The binder covers a largely acidic surface of YjdG, an uncharacterized N-acetyltransferase from Bacillus subtilis. This surface runs from a helix bearing aromatic and aliphatic side chains, across several strands, to loops carrying aspartate and glutamate. The binder is a 71-residue miniprotein that meets it with two helices.

Target sequence: MVLLETNRLRLQTIDIPLLDAASKQDHQAIKELGYETNGEWPNSDFFEAIPYFREILVKNNGTKGFDSWIIVKKDNYEIVGGTGFLGDPDENGMIEIGFATNKSHRRKGYCVEAAQKLINWALSRETVSRITARCEHDNLGSQKTLEKLGFILNHKSAEYKHWIYVTK

Starting binder sequence: MLPPLERYSPEELRYIYDFFRAARRLRRRGGGPPTRAEVAAIFDEMMDYYATQGAPREELEALAREYAERL

Predicted complex (target, then binder):
Amino acid sequence: MVLLETNRLRLQTIDIPLLDAASKQDHQAIKELGYETNGEWPNSDFFEAIPYFREILVKNNGTKGFDSWIIVKKDNYEIVGGTGFLGDPDENGMIEIGFATNKSHRRKGYCVEAAQKLINWALSRETVSRITARCEHDNLGSQKTLEKLGFILNHKSAEYKHWIYVTK
Amino acid sequence: MLPPLERYSPEELRYIYDFFRAARRLRRRGGGPPTRAEVAAIFDEMMDYYATQGAPREELEALAREYAERL
Repeated sequence: MVLLETNRLRLQTIDIPLLDAASKQDHQAIKELGYETNGEWPNSDFFEAIPYFREILVKNNGTKGFDSWIIVKKDNYEIVGGTGFLGDPDENGMIEIGFATNKSHRRKGYCVEAAQKLINWALSRETVSRITARCEHDNLGSQKTLEKLGFILNHKSAEYKHWIYVTK
Repeated sequence: MLPPLERYSPEELRYIYDFFRAARRLRRRGGGPPTRAEVAAIFDEMMDYYATQGAPREELEALAREYAERL
């Protein structure tokens, strides 16, 4: 398990016990693992993807941190959303970041705070050279988050805007 | 129904997850199951994207066909 902290948040790699609790949409099982939740996590996209995430963790015998993470409040372990990467760095050291904040936890700066910490962690790895992101053309919330993090629009394809993180 | 996930490598599962995410977006946009043409178009775009990263095109095409047959 890899763990990161900000002033307000803990970011933790997701493990199989948490994935199994989430796959049941079992509020009590998530609480028995030590988290607080209001039932918004996992969102429907993450929920549907759990079997794939689970199999990846099984085959890799865990994670090196280039998979899914949860975002929790440090003071009460309440789950506010998720972030993470779409796999290990490629041969050029490129990785793609993703994130989502629970609807009721938006506009508190959690996503930008967590994603910035995760970006800094990833760039400290010797295997990582560059971080990208994608968002759908109509996803203005993700676009605003990427802009606040310091991504610039690299190009557009038919279905996506493609972003690249600009290092200081 | 997809084949058992245990037959795929972690890299293949990453591609399958991304295909799944794209298909869910098409469903939300259209209000129902996506057509084969809609699926093929977005999968072609995703395969072009992954090819720029050195992913083996033939392997991606096989995965895309297999997933599309289960939609």

All structures and binding effects described here are computed rather than measured. Each mutant is made from, and compared with, the incumbent, meaning the best design so far. Residues belong to the binder unless identified as the target's.

## Positions 13 and 29

Q: True or false: glutamate in place of Leu13, with tyrosine in place of Arg29, alters binding very little.

A: False; predicted binding deteriorates sharply, and the starting design stays. Leu13 lies against the target's Glu55, Ile56 and Lys59, while Arg29 forms a salt bridge with target Glu159. The mutant cannot be placed reliably. Putting an acid in a hydrophobic contact could be responsible, as could losing the charge pair.

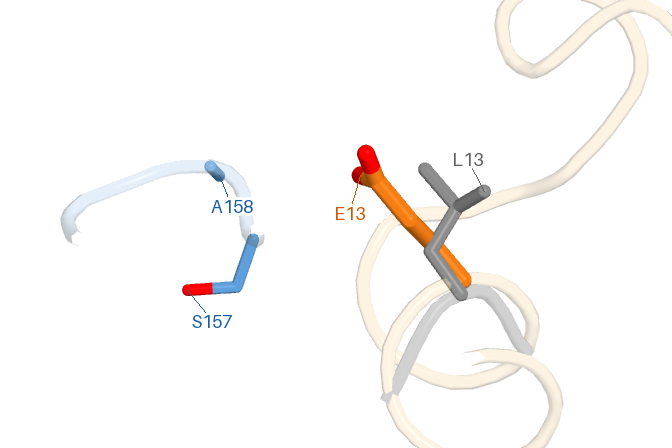
Glutamate in place of Leu13, with the old binder overlaid on the new pose, the old side chain gray, the new orange, and target Ser157 and Ala158 blue. Throughout, dashed lines are the polar contacts of just the one model drawn; the discussion ignores those that don't recur across predictions.

## Position 14

Q: Can a mutant with tyrosine in place of Arg14 out-bind the incumbent?

A: Yes, it is predicted to, and the change is kept. From the first helix, arginine touches target Leu86, whereas tyrosine also reaches the target's Ile56 and Gly87. An aromatic ring probably suits this nonpolar patch better than a charged chain. Phe20 also gains contact with target Tyr52.

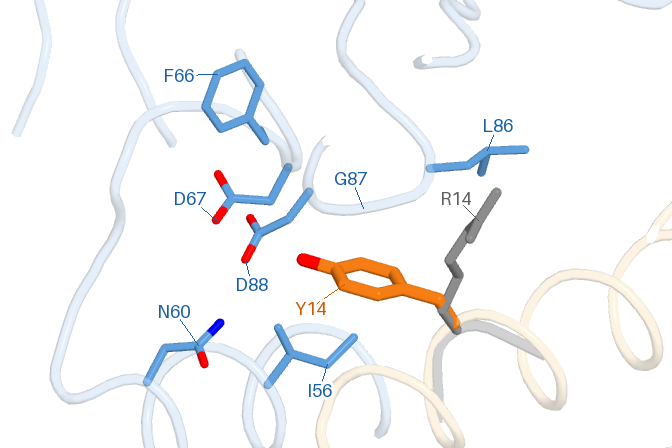
Tyrosine in place of Arg14, among target residues including Ile56, Leu86 and Gly87.

## Positions 21 and 25

Q: Would isoleucine in place of Arg21 and asparagine in place of Arg25 tighten or loosen the grip?

A: Loosen it greatly, by prediction, so neither is kept. Arg21 rests on target Leu86, close to the like charge of target Arg134, and Arg25 pairs with the target's Glu136 and Asp138. No dependable bound structure emerges. Losing those salt bridges may outweigh any relief from repulsion.

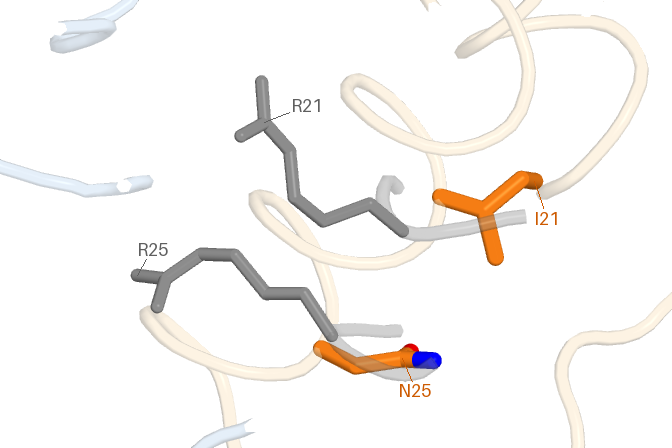
Isoleucine in place of Arg21 and asparagine in place of Arg25, with the old binder overlaid on the new pose.

## Positions 45 and 50

Q: Would binding be better or worse with aspartate in place of Glu45 and glutamine in place of Tyr50?

A: Worse, the prediction suggests, and the incumbent stands. The shorter Asp45 keeps a hydrogen bond to target Ser157 but loses those to the backbone of target Ala158 and Glu159. Tyr50 grazes target Arg134, while Gln50 finds no lasting partner. Some first-helix packing also shifts, and neither change can be blamed alone.

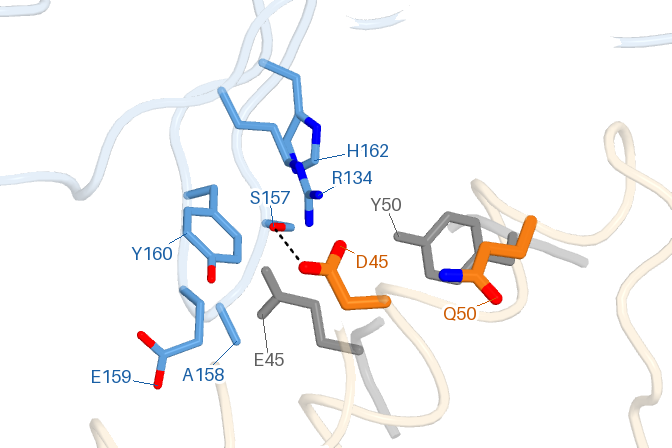
Aspartate in place of Glu45 and glutamine in place of Tyr50, with target Arg134, Ser157, Ala158 and Glu159.

## Positions 14 and 46

Q: Could you tell me whether methionine in place of Tyr14, with tryptophan in place of Met46, is expected to keep, gain or lose binding?

A: It is expected to lose a great deal, and is dropped. Tyr14 covers the target's Ile56, Leu86 and Gly87, while Met46 only brushes target Arg134. The mutant's placement is uncertain, but the missing ring at 14 or added bulk at 46 could spoil the fit.

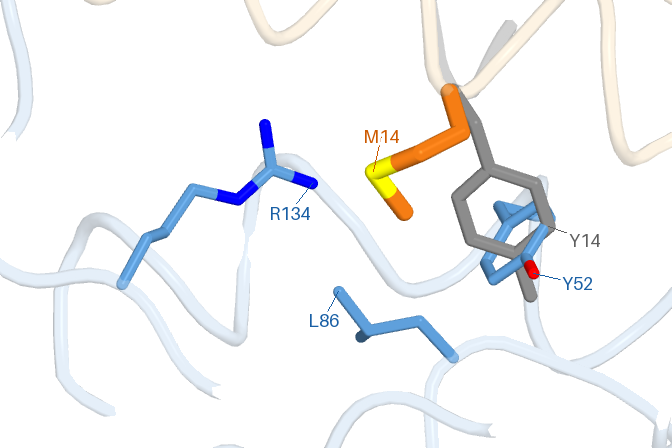
Methionine in place of Tyr14, in an overlay of the two binders, with target Tyr52, Leu86 and Arg134.

## Positions 6, 11 and 53

Q: True or false: alanine in place of Glu6, proline in place of Glu11 and arginine in place of Gln53 together make little difference to binding.

A: False; modelled binding improves, and all three carry forward. Position 6 still hydrogen-bonds to target Lys59 through its backbone, and position 11 has no stable contact before or after. Gln53 skims the target's Asp90 and Met94, whereas Arg53 settles against that aspartate. Removing two acids and adding a base plausibly suits this acidic surface.

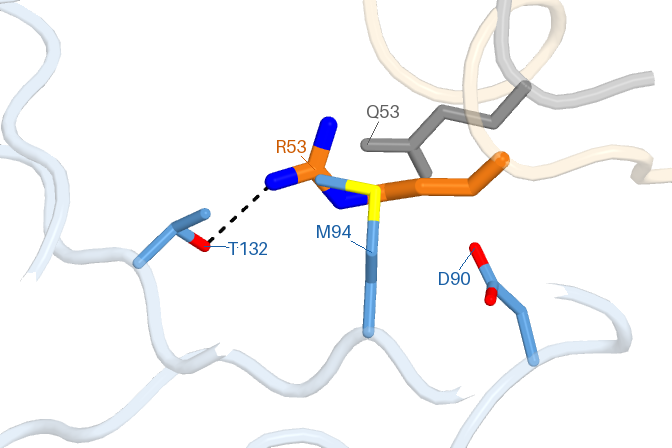
Arginine in place of Gln53, with target Asp90, Met94 and Thr132.

## Positions 6, 17 and 53

Q: Can tryptophan in place of Ala6, phenylalanine in place of Tyr17 and aspartate in place of Arg53 beat the incumbent?

A: No, the mutant falls far short in predicted binding and is discarded. In the incumbent, Ala6 bonds to target Lys59, Tyr17 nestles among target Ala49, Tyr52, Phe53 and Leu86, and Arg53 meets target Asp90. The new contacts cannot be assigned. Repulsion between Asp53 and target Asp90 is one possible cause, alongside the lost hydroxyl and the bulky tryptophan.

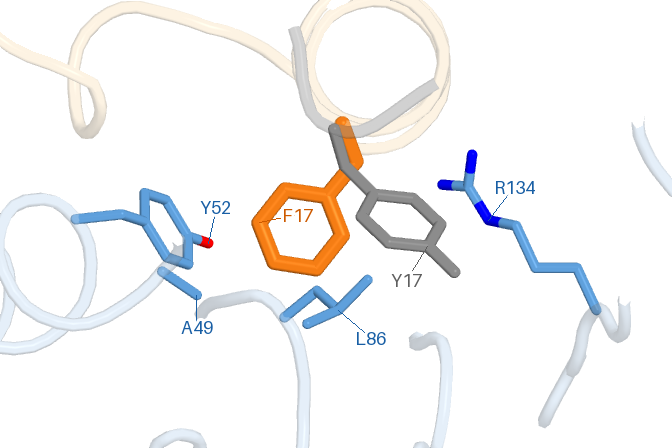
Phenylalanine in place of Tyr17, in an overlay with target Ala49, Tyr52, Leu86 and Arg134.

## Position 53

Q: Would glycine in place of Arg53 tighten or loosen the hold on the target?

A: Loosen it, as computed, so arginine stays. Glycine gives up the contact with target Asp90. Elsewhere, salt bridges from Arg24 to target Asp45 and from Arg25 to target Glu159 disappear. This lone change suggests that the arginine is useful, though glycine may also make the loop too flexible.

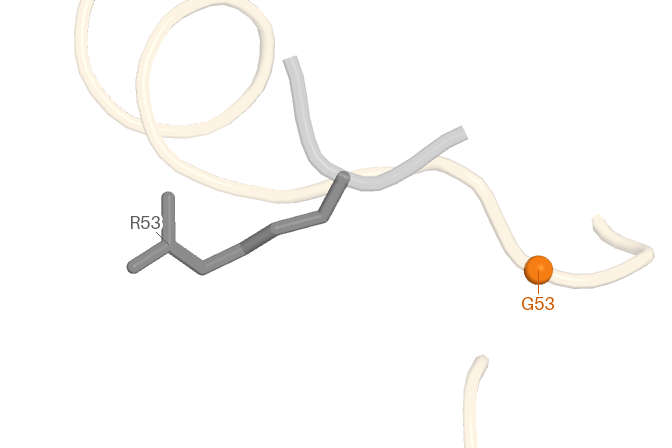
Glycine in place of Arg53, with the old binder overlaid on the new pose.

## Positions 33 and 45

Q: Would the binder do better or worse with arginine in place of Pro33 and aspartate in place of Glu45?

A: Neither; predicted binding is similar, and the incumbent remains. Position 33 holds no steady contact either way. Asp45 keeps the hydrogen bond to target Ser157 and exchanges one with target His162 for one with the backbone of target Ala158. Gains and losses, including others elsewhere, seem to balance.

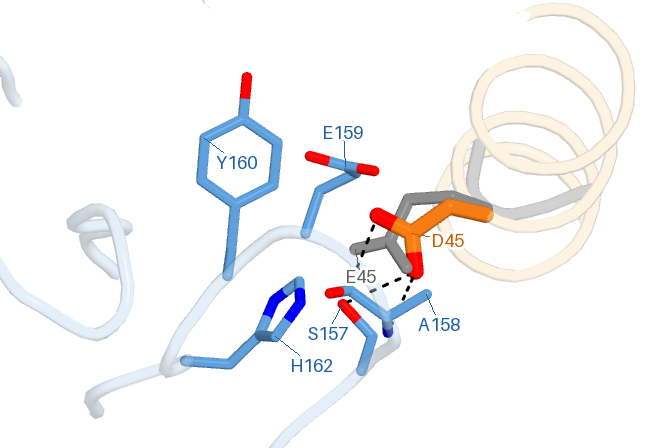
Aspartate in place of Glu45, with target Ser157, Ala158, Glu159, Tyr160 and His162.

## Positions 18, 26 and 49

Q: Should we expect tyrosine in place of Asp18, lysine in place of Leu26 and leucine in place of Tyr49 to keep, gain or lose binding?

A: A large loss is predicted, and none is adopted. Asp18 forms a salt bridge with target Arg134, Leu26 lightly touches target Glu159, and Tyr49 leans on target Glu96. The mutant has no convincing bound arrangement. The broken charge pair is a reasonable suspect, but its effect is not isolated.

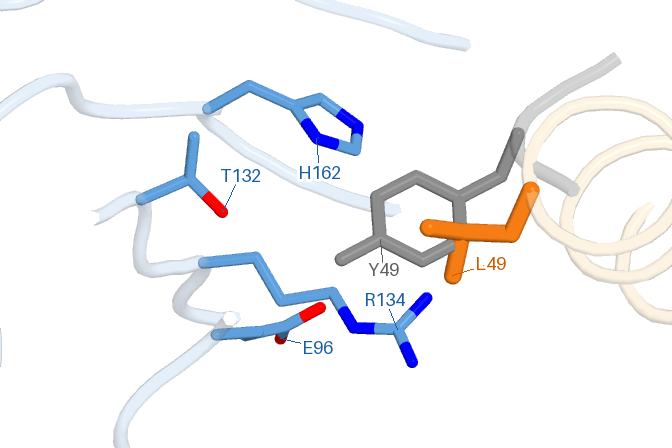
Leucine in place of Tyr49, with target Glu96, Thr132, Arg134 and His162.

## Positions 41 and 45

Q: True or false: arginine in place of Ala41, with aspartate in place of Glu45, leaves binding as it is.

A: False; computed binding improves slightly, making this the incumbent. Ala41 has no regular partner, but Arg41 reaches target Ala158 and forms a salt bridge with target Glu159, which Arg25 relinquishes. Asp45 still bonds to target Ser157, and trades target His162 for the backbone of target Glu159. Since Asp45 brings no gain in its earlier pairings, Arg41 is the likelier contributor.

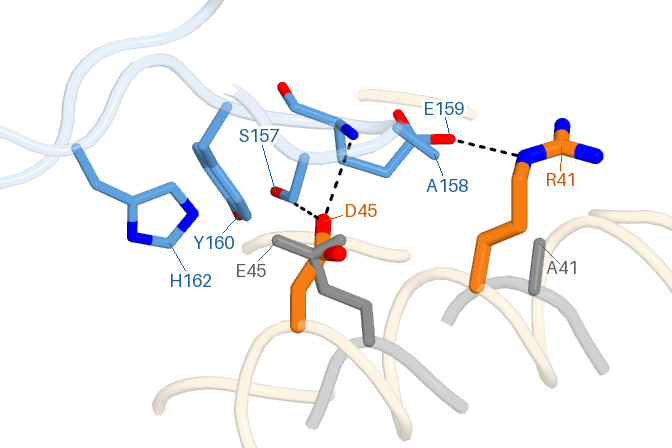
Arginine in place of Ala41 and aspartate in place of Glu45, with target Ser157, Ala158 and Glu159.

## Positions 16 and 17

Q: Can a mutant with valine in place of Ile16 and glutamate in place of Tyr17 out-bind the incumbent?

A: No, it is predicted to be far weaker and is set aside. Ile16 and Tyr17 both press on target Tyr52, with Tyr17 also meeting target Ala49, Phe53 and Leu86. No trustworthy placement is found. A carboxylate is probably costly in that hydrophobic site, although the smaller valine may contribute.

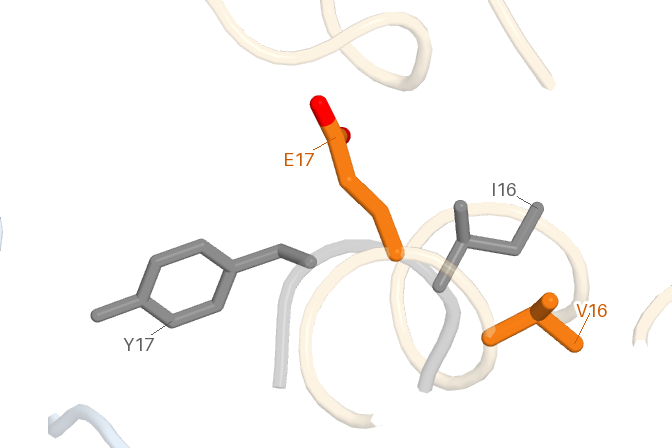
Valine in place of Ile16 and glutamate in place of Tyr17, with the old binder overlaid on the new pose.

## Position 22

Q: Would phenylalanine in place of Ala22 tighten or loosen the grip?

A: Loosen it markedly in the model, so alanine stays. Ala22 just reaches target Tyr160, yet the larger ring makes no persistent contact. Tyr8 loses its backbone bond to target Lys59, and Tyr14 leaves target Phe53 and Ile56. These distant losses suggest that the extra bulk shifts the binder.

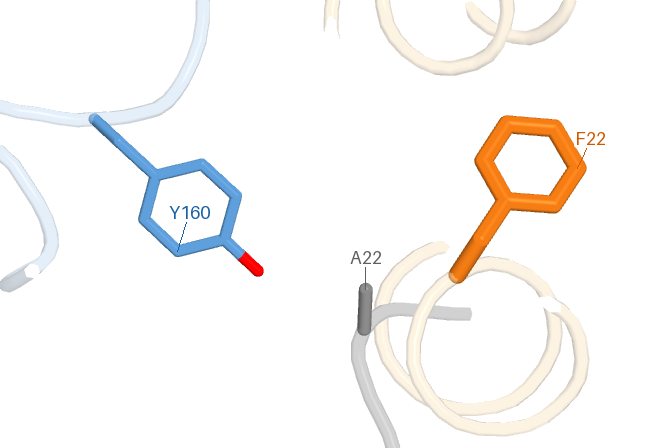
Phenylalanine in place of Ala22, with target Tyr160.

## Positions 16 and 50

Q: Would binding be better or worse with leucine in place of Ile16 and histidine in place of Tyr50?

A: Better, by prediction, and both are kept. Leu16 retains the contact with target Tyr52. His50 sits against target Leu86, where tyrosine only skirts that residue and target Arg134. Asp18 also meets target Leu86, and Tyr14 moves its hydrogen bond from target Asp67 to the backbone of target Phe66. Closer packing may explain the gain, though the two changes are not tested separately.

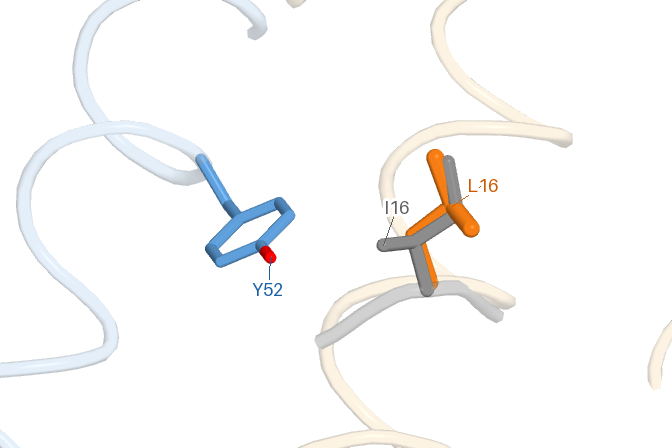
Leucine in place of Ile16, with target Tyr52.

## What the target wants

This last mutant is the best overall. It carries Ala6, Pro11, Tyr14, Leu16, Arg41, Asp45, His50 and Arg53, and is predicted to bind far better than the start, with moderate confidence in its interface.

Final binder sequence: MLPPLARYSPPELYYLYDFFRAARRLRRRGGGPPTRAEVARIFDDMMDYHATRGAPREELEALAREYAERL

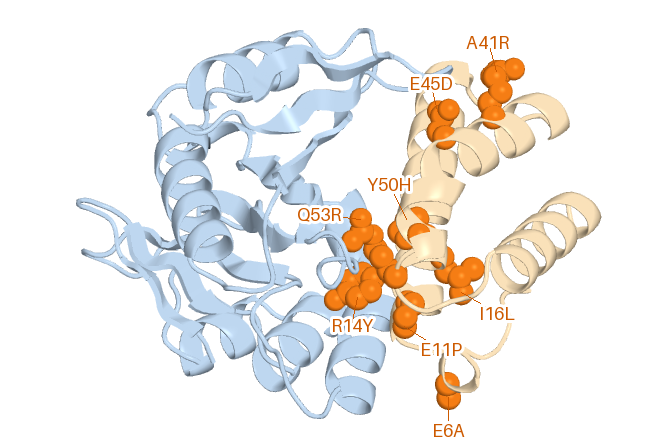
The final complex, with the target pale blue, the binder pale orange and side chains that differ from the start as orange spheres.

The predictions favor a nonpolar and aromatic face on the first helix: Leu13, Tyr14, Leu16 and Tyr17 against the target's Tyr52, Ile56 and Leu86. On the second helix, the rings of Tyr49 and His50 add packing at target Leu86.

Around this core, they favor complementary charges. Arginines at 24 and 28 face target Asp45, Arg25 faces target Glu136, Arg29 and Arg41 face target Glu159, and Arg53 faces target Asp90. Asp18 pairs with target Arg134, and either acid at position 45 can hydrogen-bond to target Ser157.

Single changes argue against phenylalanine at 22 and glycine at 53. Less certainly, because the changes come in groups, the predictions also discourage acids at 13, 17 or 53, removing the ring at 14, and giving up the salt bridges at 18, 25 or 29.